Interviewer: The target is an ABM domain-containing protein from Rhodobacterales: MIIRIFQVTVHEGKEDEFRDFFLDTALPLMKRQDGLVSITPGLPRPESPQDFTMVMVWTDLGALRAFAGEDWRHAHIHADEANLVKARRLSHYELAESAS

The starting minibinder is: SKMEKEMKEVKKEFLKNLKKLVHSPDFTNEKFEKFWDKFAEKQKKKYGAEILEFGPNAKGFVVIDKEEGKAYLFEFSIASMSYGLYEYDLKKQ

Folding the sequences together gives this model.
Amino acid sequence: MIIRIFQVTVHEGKEDEFRDFFLDTALPLMKRQDGLVSITPGLPRPESPQDFTMVMVWTDLGALRAFAGEDWRHAHIHADEANLVKARRLSHYELAESAS
Amino acid sequence: SKMEKEMKEVKKEFLKNLKKLVHSPDFTNEKFEKFWDKFAEKQKKKYGAEILEFGPNAKGFVVIDKEEGKAYLFEFSIASMSYGLYEYDLKKQ
């Protein structure tokens, strides 16, 4: 199983708009993706008020590639990062052992 | 400009209608694709939009405003958890 961690820093003043999209549109859409085992959204703490995360577990690489495309290791970033997102970070890990 | 305001409303309507769609009890990825196709065809008919697909779950369109010499790009990607409306000046070449 593959752990995929999506981290985003939004532009100052865009936090409420992104939060609404993140919780009310992105998360429901993500929950319906084939091969998604689990998803845990992270909202900002006061220490980093512009930072959001989504921690995902995928069944295998095939499911992840079907979701994200052939360039699944990279987030697509527009020049100048207009509108909501200032920066993105994407990382992947092999799931070792689930602790409960 | 008038076209800039219209594109902002198009973005707003897309996000509003997408939010309603993803909360429906029988939502599927196939229904998202059909939703996109209907939305894209409307922009093509009304504004002459060029429809773009950047990969799975990554959609967009471009509208040219010849009078203002501007292009408007709308993009939506769940894989990148982002959307945006971008303005380009065509006379800046």

Designer: All structures and binding effects here are computed, not measured.

Interviewer: In the binder's fourth strand, Leu85 makes a backbone hydrogen bond to target Asn83, and Tyr86 rests against target His78. Does L85I+Y86F favour or disfavour binding?

Designer: Neither, as predicted, so the starting design remains the baseline. Phe86 spreads across target His78, Ala79, Asp80 and Asn83, but the backbone bond goes, as does one between binder Tyr83 and target Glu17. Gains and losses may cancel.

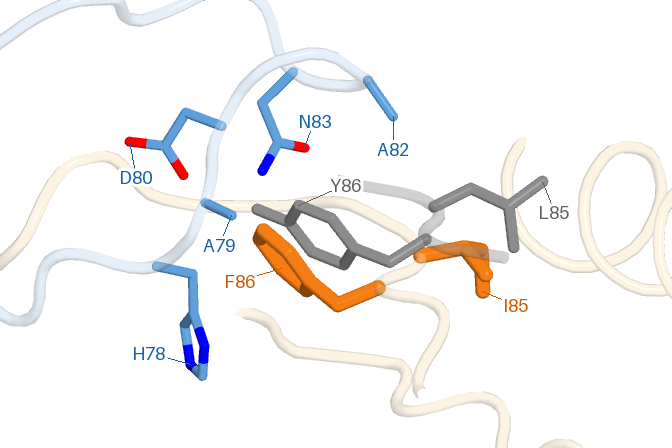
L85I+Y86F, with old side chains gray, new ones orange, and target His78, Ala79, Asp80, Ala82 and Asn83 blue. Throughout, dashed lines are the polar contacts of just the one model drawn; the description keeps to bonds found in a majority of the models.

Interviewer: Binder loop residue Asp26 has no lasting target contact. Does D26W strengthen binding?

Designer: No, predicted binding stays about the same. Tryptophan finds no steady partner either, so its large surface probably goes unused.

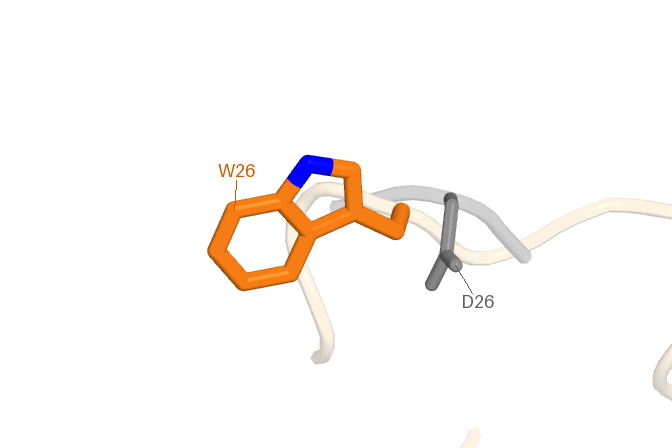
D26W, with no target residue near enough to draw.

Interviewer: Leu15, in the binder's first helix, also lacks a steady contact. What is the expected outcome of L15M?

Designer: Probably unchanged binding. Flexible methionine reaches target Phe21, but that seems to add little.

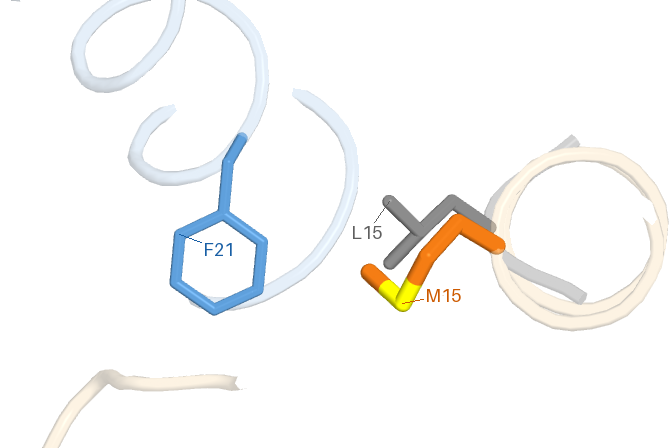
L15M beside target Phe21.

Interviewer: Binder Glu75, in the third strand, hydrogen-bonds to target His78, while the binder's loop residue Ile78 nestles against target Ala26, Leu29, Met30 and Phe67. Would the E75N+I78L variant lose grip?

Designer: No, its modelled grip stays the same. The shorter Asn75 lets go of the target, while Leu78 keeps those hydrophobic partners and adds target Gln33, possibly compensating.

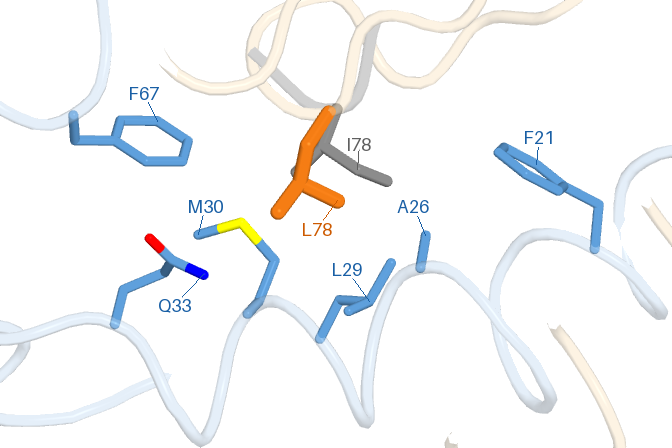
I78L among target Ala26, Leu29, Met30, Gln33 and Phe67.

Interviewer: Back at binder Leu15, with no steady partner, does L15I give better affinity than the baseline?

Designer: No, predicted affinity is about equal. Like methionine, isoleucine meets target Phe21, suggesting that these similarly sized hydrophobic residues are interchangeable here.

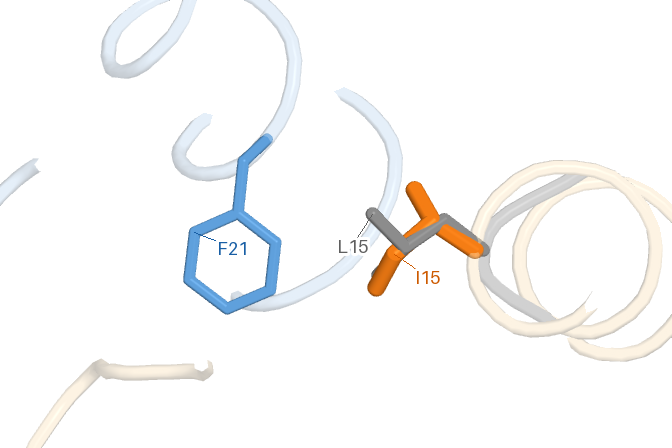
L15I beside target Phe21.

Interviewer: Binder loop residue Ala79 touches target Phe67 and Ala68, and its backbone bonds to target Arg4. Met81, in the binder's fourth strand, contacts target Phe6, Met30 and Met54. Is binding worse or better with A79P+M81F?

Designer: Better, by prediction, and this variant becomes the baseline. Pro79 keeps alanine's contacts, while Phe81 keeps methionine's and adds target Phe22, Ala26 and Met56. The aromatic ring may fill this hydrophobic pocket more completely, and proline may stiffen the loop, but this variant cannot separate their effects.

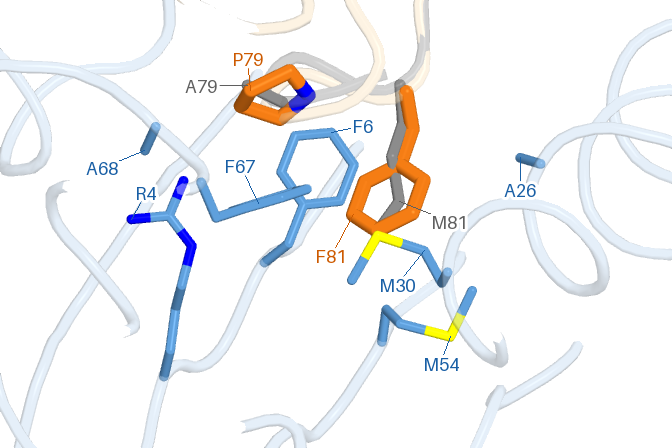
A79P+M81F with target Arg4, Phe6, Ala26, Met30, Met54, Phe67 and Ala68.

Interviewer: Between them, binder Ser80 hydrogen-bonds to the backbone of target His76. Does S80N favour or disfavour binding?

Designer: It is predicted to do neither, so serine stays. Asparagine keeps that bond and leans on target Ala75 and His76, perhaps offset by binder Pro79 losing its bond to target Arg4.

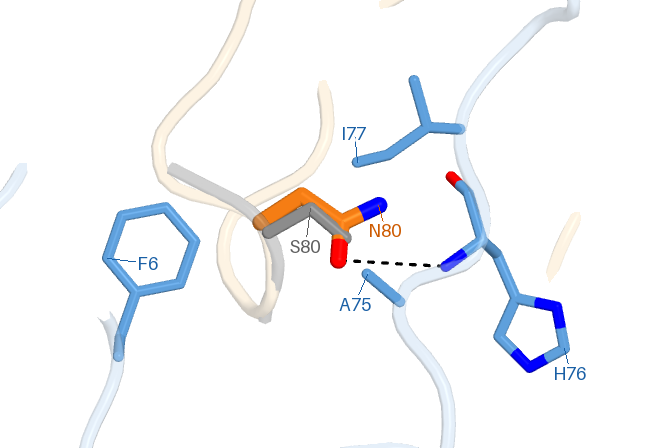
S80N near target Phe6, Ala75, His76 and Ile77.

Interviewer: Binder loop residue Pro56 lies against target Ala68 and Gly69, and Phe76, in the binder's third strand, against target Phe21. Does P56V+F76L strengthen binding?

Designer: No, predicted binding gets weaker, and both are dropped. Val56 only grazes target Ala66, Leu76 still meets target Phe21, and hydrogen bonds to target Arg4 and His78 disappear elsewhere. Losing either proline's rigidity or the aromatic pairing could be responsible.

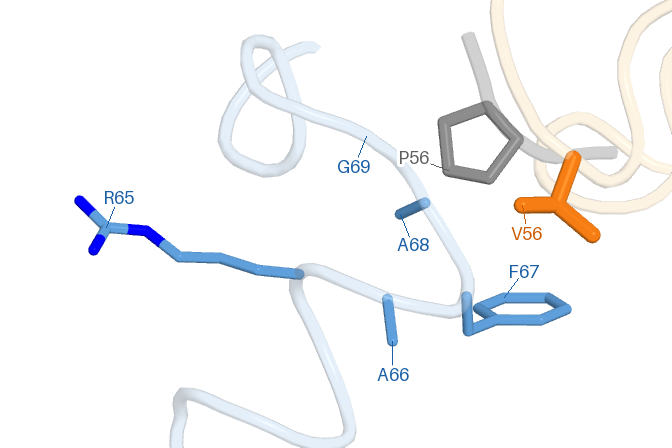
P56V beside the target stretch from Arg65 to Gly69.

Interviewer: Binder loop residue Phe27 covers target Leu29 and Arg32. What should we expect from F27W?

Designer: Probably unchanged binding. Tryptophan adds contact with target Pro28 and a backbone bond to target Arg32, but phenylalanine apparently covers this patch well enough, and it stays.

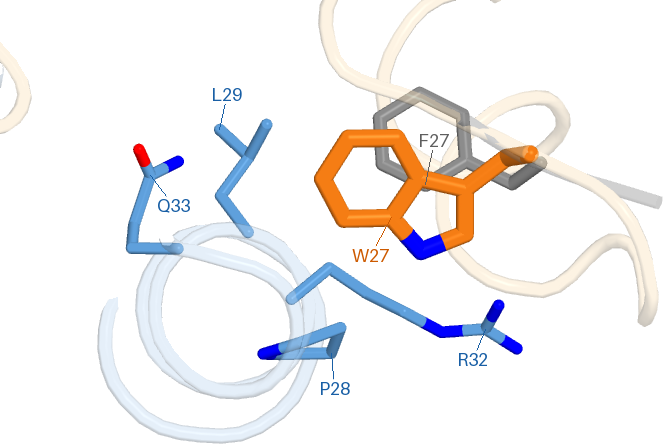
F27W with target Pro28, Leu29, Arg32 and Gln33.

Interviewer: Tyr83, in the binder's fourth strand, hydrogen-bonds to target Glu17 and touches target Phe21 and Leu84. Would Y83L loosen the grip?

Designer: No, the computed grip is unchanged, and tyrosine stays. Leucine keeps only the Phe21 contact, which suggests the hydroxyl's bond is dispensable.

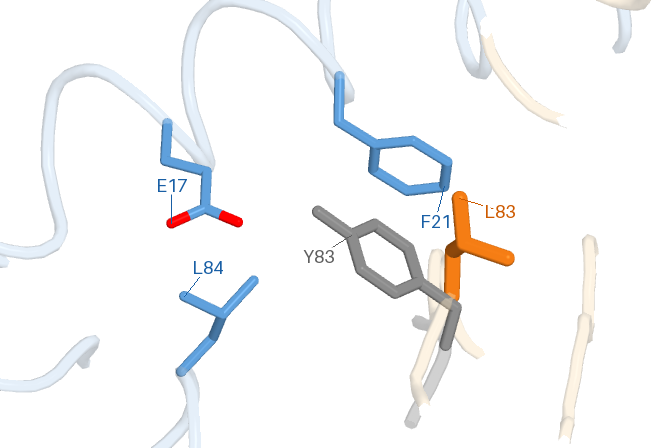
Y83L with target Glu17, Phe21 and Leu84.

Interviewer: Lys59, in the binder's second strand, has no steady target contact, and binder Ser80 bonds to target His76. Does K59F+S80Q improve affinity over the baseline?

Designer: No, expected affinity is about equal, so neither is kept. Phe59 stays out of contact. Gln80 reaches further, adding target His74, Ala75 and Arg88, but contacts lost elsewhere with target Arg4, Met30 and Gln33 may balance that.

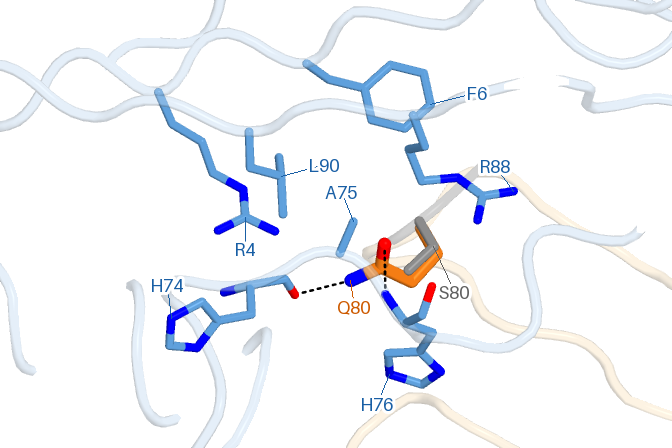
S80Q near target Arg4, His74, Ala75, His76 and Arg88.

Interviewer: Ser82, in the binder's fourth strand, just brushes target Phe21. Is binding worse or better with S82G?

Designer: Better in the predictions, so Gly82 joins the baseline. Glycine itself only skims target Phe21, Ile77, Asp80 and Arg88. However, binder Glu75 gains contact with target Ile77 and a bond to the backbone of target His78, and binder Pro56 meets target Phe67. Removing the side chain may let the surfaces settle closer.

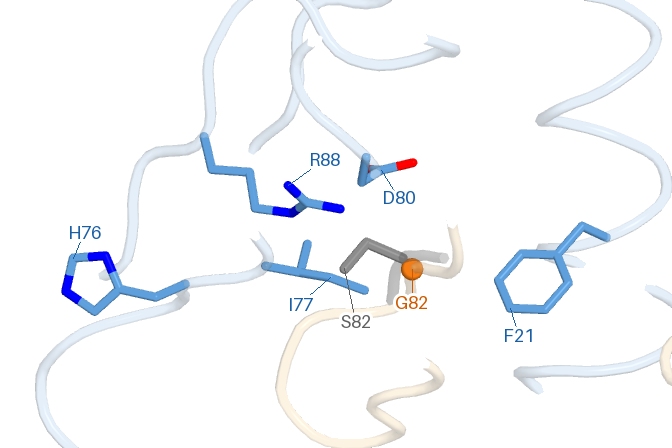
S82G with target Phe21, His76, Ile77, Asp80 and Arg88.

Interviewer: Val22, in the binder's first helix, sits against target Pro28 and Leu29. Does V22N favour or disfavour binding?

Designer: It disfavours predicted binding. Asparagine keeps both contacts and bonds to the backbone of target Thr25, but binder His23 loses its bond to the backbone of target Asp24. A polar amide probably suits this nonpolar patch poorly.

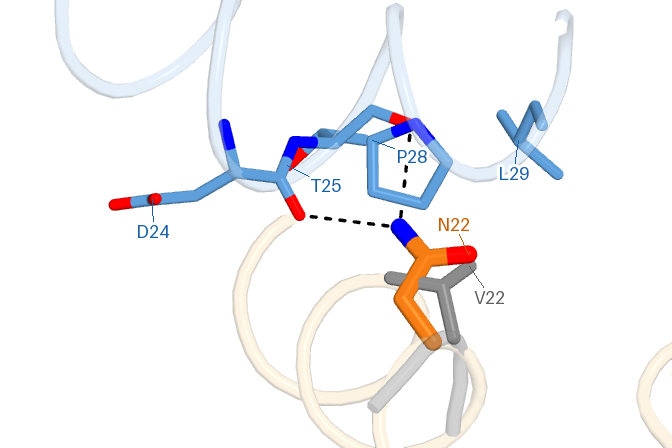
V22N with target Asp24, Thr25, Pro28 and Leu29.

Interviewer: With binder Val22 still on that patch, does V22L strengthen binding?

Designer: No, modelled binding weakens, so valine stays. Leucine trades target Pro28 for Thr25, and binder His23 again loses its bond. Both replacements are larger than valine and lack its beta branching, so shape probably matters beyond hydrophobicity.

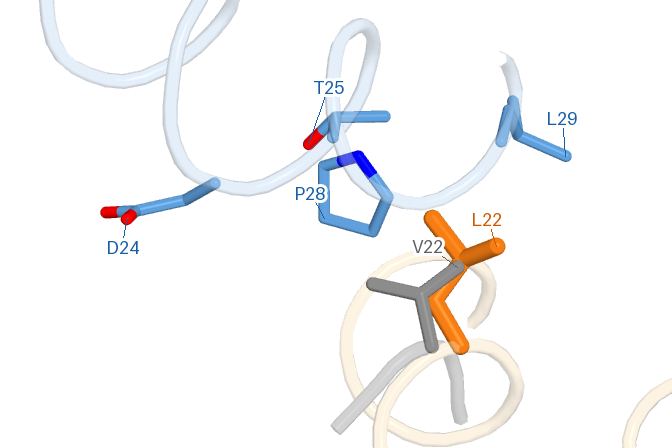
V22L with target Asp24, Thr25, Pro28 and Leu29.

Interviewer: Binder Pro79 rests on target Phe67 and Ala68. What is the expected outcome of reverting it with P79A?

Designer: Probably diminished binding, so proline stays. Alanine touches the same residues, so the contacts don't explain it. This substitution isolates a contribution from proline, plausibly through holding the loop in shape.

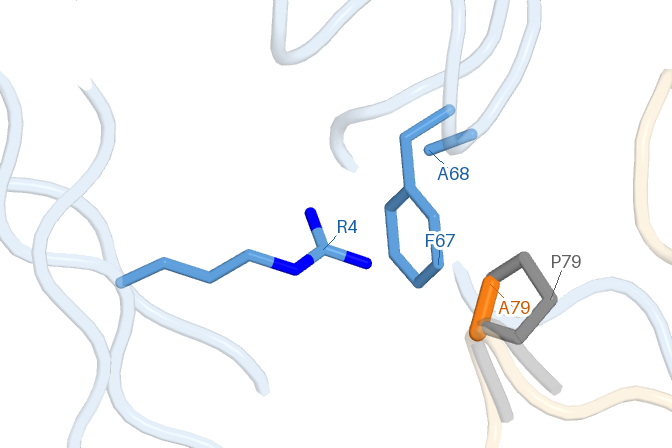
P79A with target Arg4, Phe67 and Ala68.

Interviewer: Asn29, in the binder's second helix, hydrogen-bonds to the backbone of target Arg32. Would the N29L variant lose grip?

Designer: No, its grip is predicted to tighten, and it becomes the baseline. Leucine gives up the bond and lies along target Arg32 and Gln33. Their side chains have nonpolar stems, and covering those may be worth more than a hydrogen bond that competes with water.

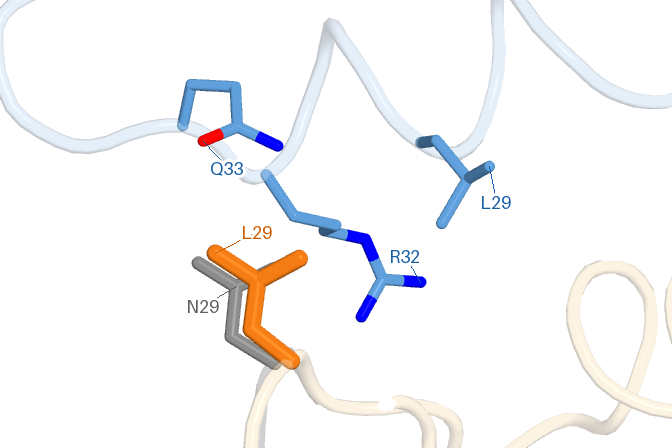
Binder N29L with target Leu29, Arg32 and Gln33.

Interviewer: Which design is best overall?

Designer: The one carrying N29L+A79P+M81F+S82G, predicted to bind far better than the start, with a confidently modelled interface: SKMEKEMKEVKKEFLKNLKKLVHSPDFTLEKFEKFWDKFAEKQKKKYGAEILEFGPNAKGFVVIDKEEGKAYLFEFSIPSFGYGLYEYDLKKQ

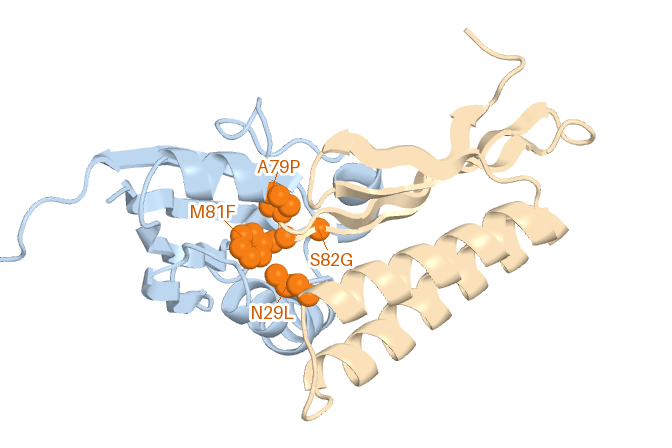
The final complex, with the target pale blue, the binder pale orange, and side chains that differ from the start as orange spheres.

Interviewer: What does this target want from a binder?

Designer: The predictions favour a hydrophobic centre, with binder Ile78 against target Leu29, Met30 and Phe67, and binder Phe81 in the pocket around target Phe6, Phe22 and Met54, although Phe81's benefit is never isolated. Beside these, they favour rigid proline at binder position 79 and glycine at 82. Along the target helix from Asp24 to Gln33, they favour compact valine at binder position 22 and leucine at 29, with either phenylalanine or tryptophan at 27.

They argue against asparagine or leucine at binder position 22, alanine at 79, and the P56V+F76L pair. The substitutions tried at binder positions 15, 80 and 83 make little predicted difference, as do aromatics off the interface at 26 and 59. Extra contacts alone are a poor guide, and fit and backbone shape appear to matter more.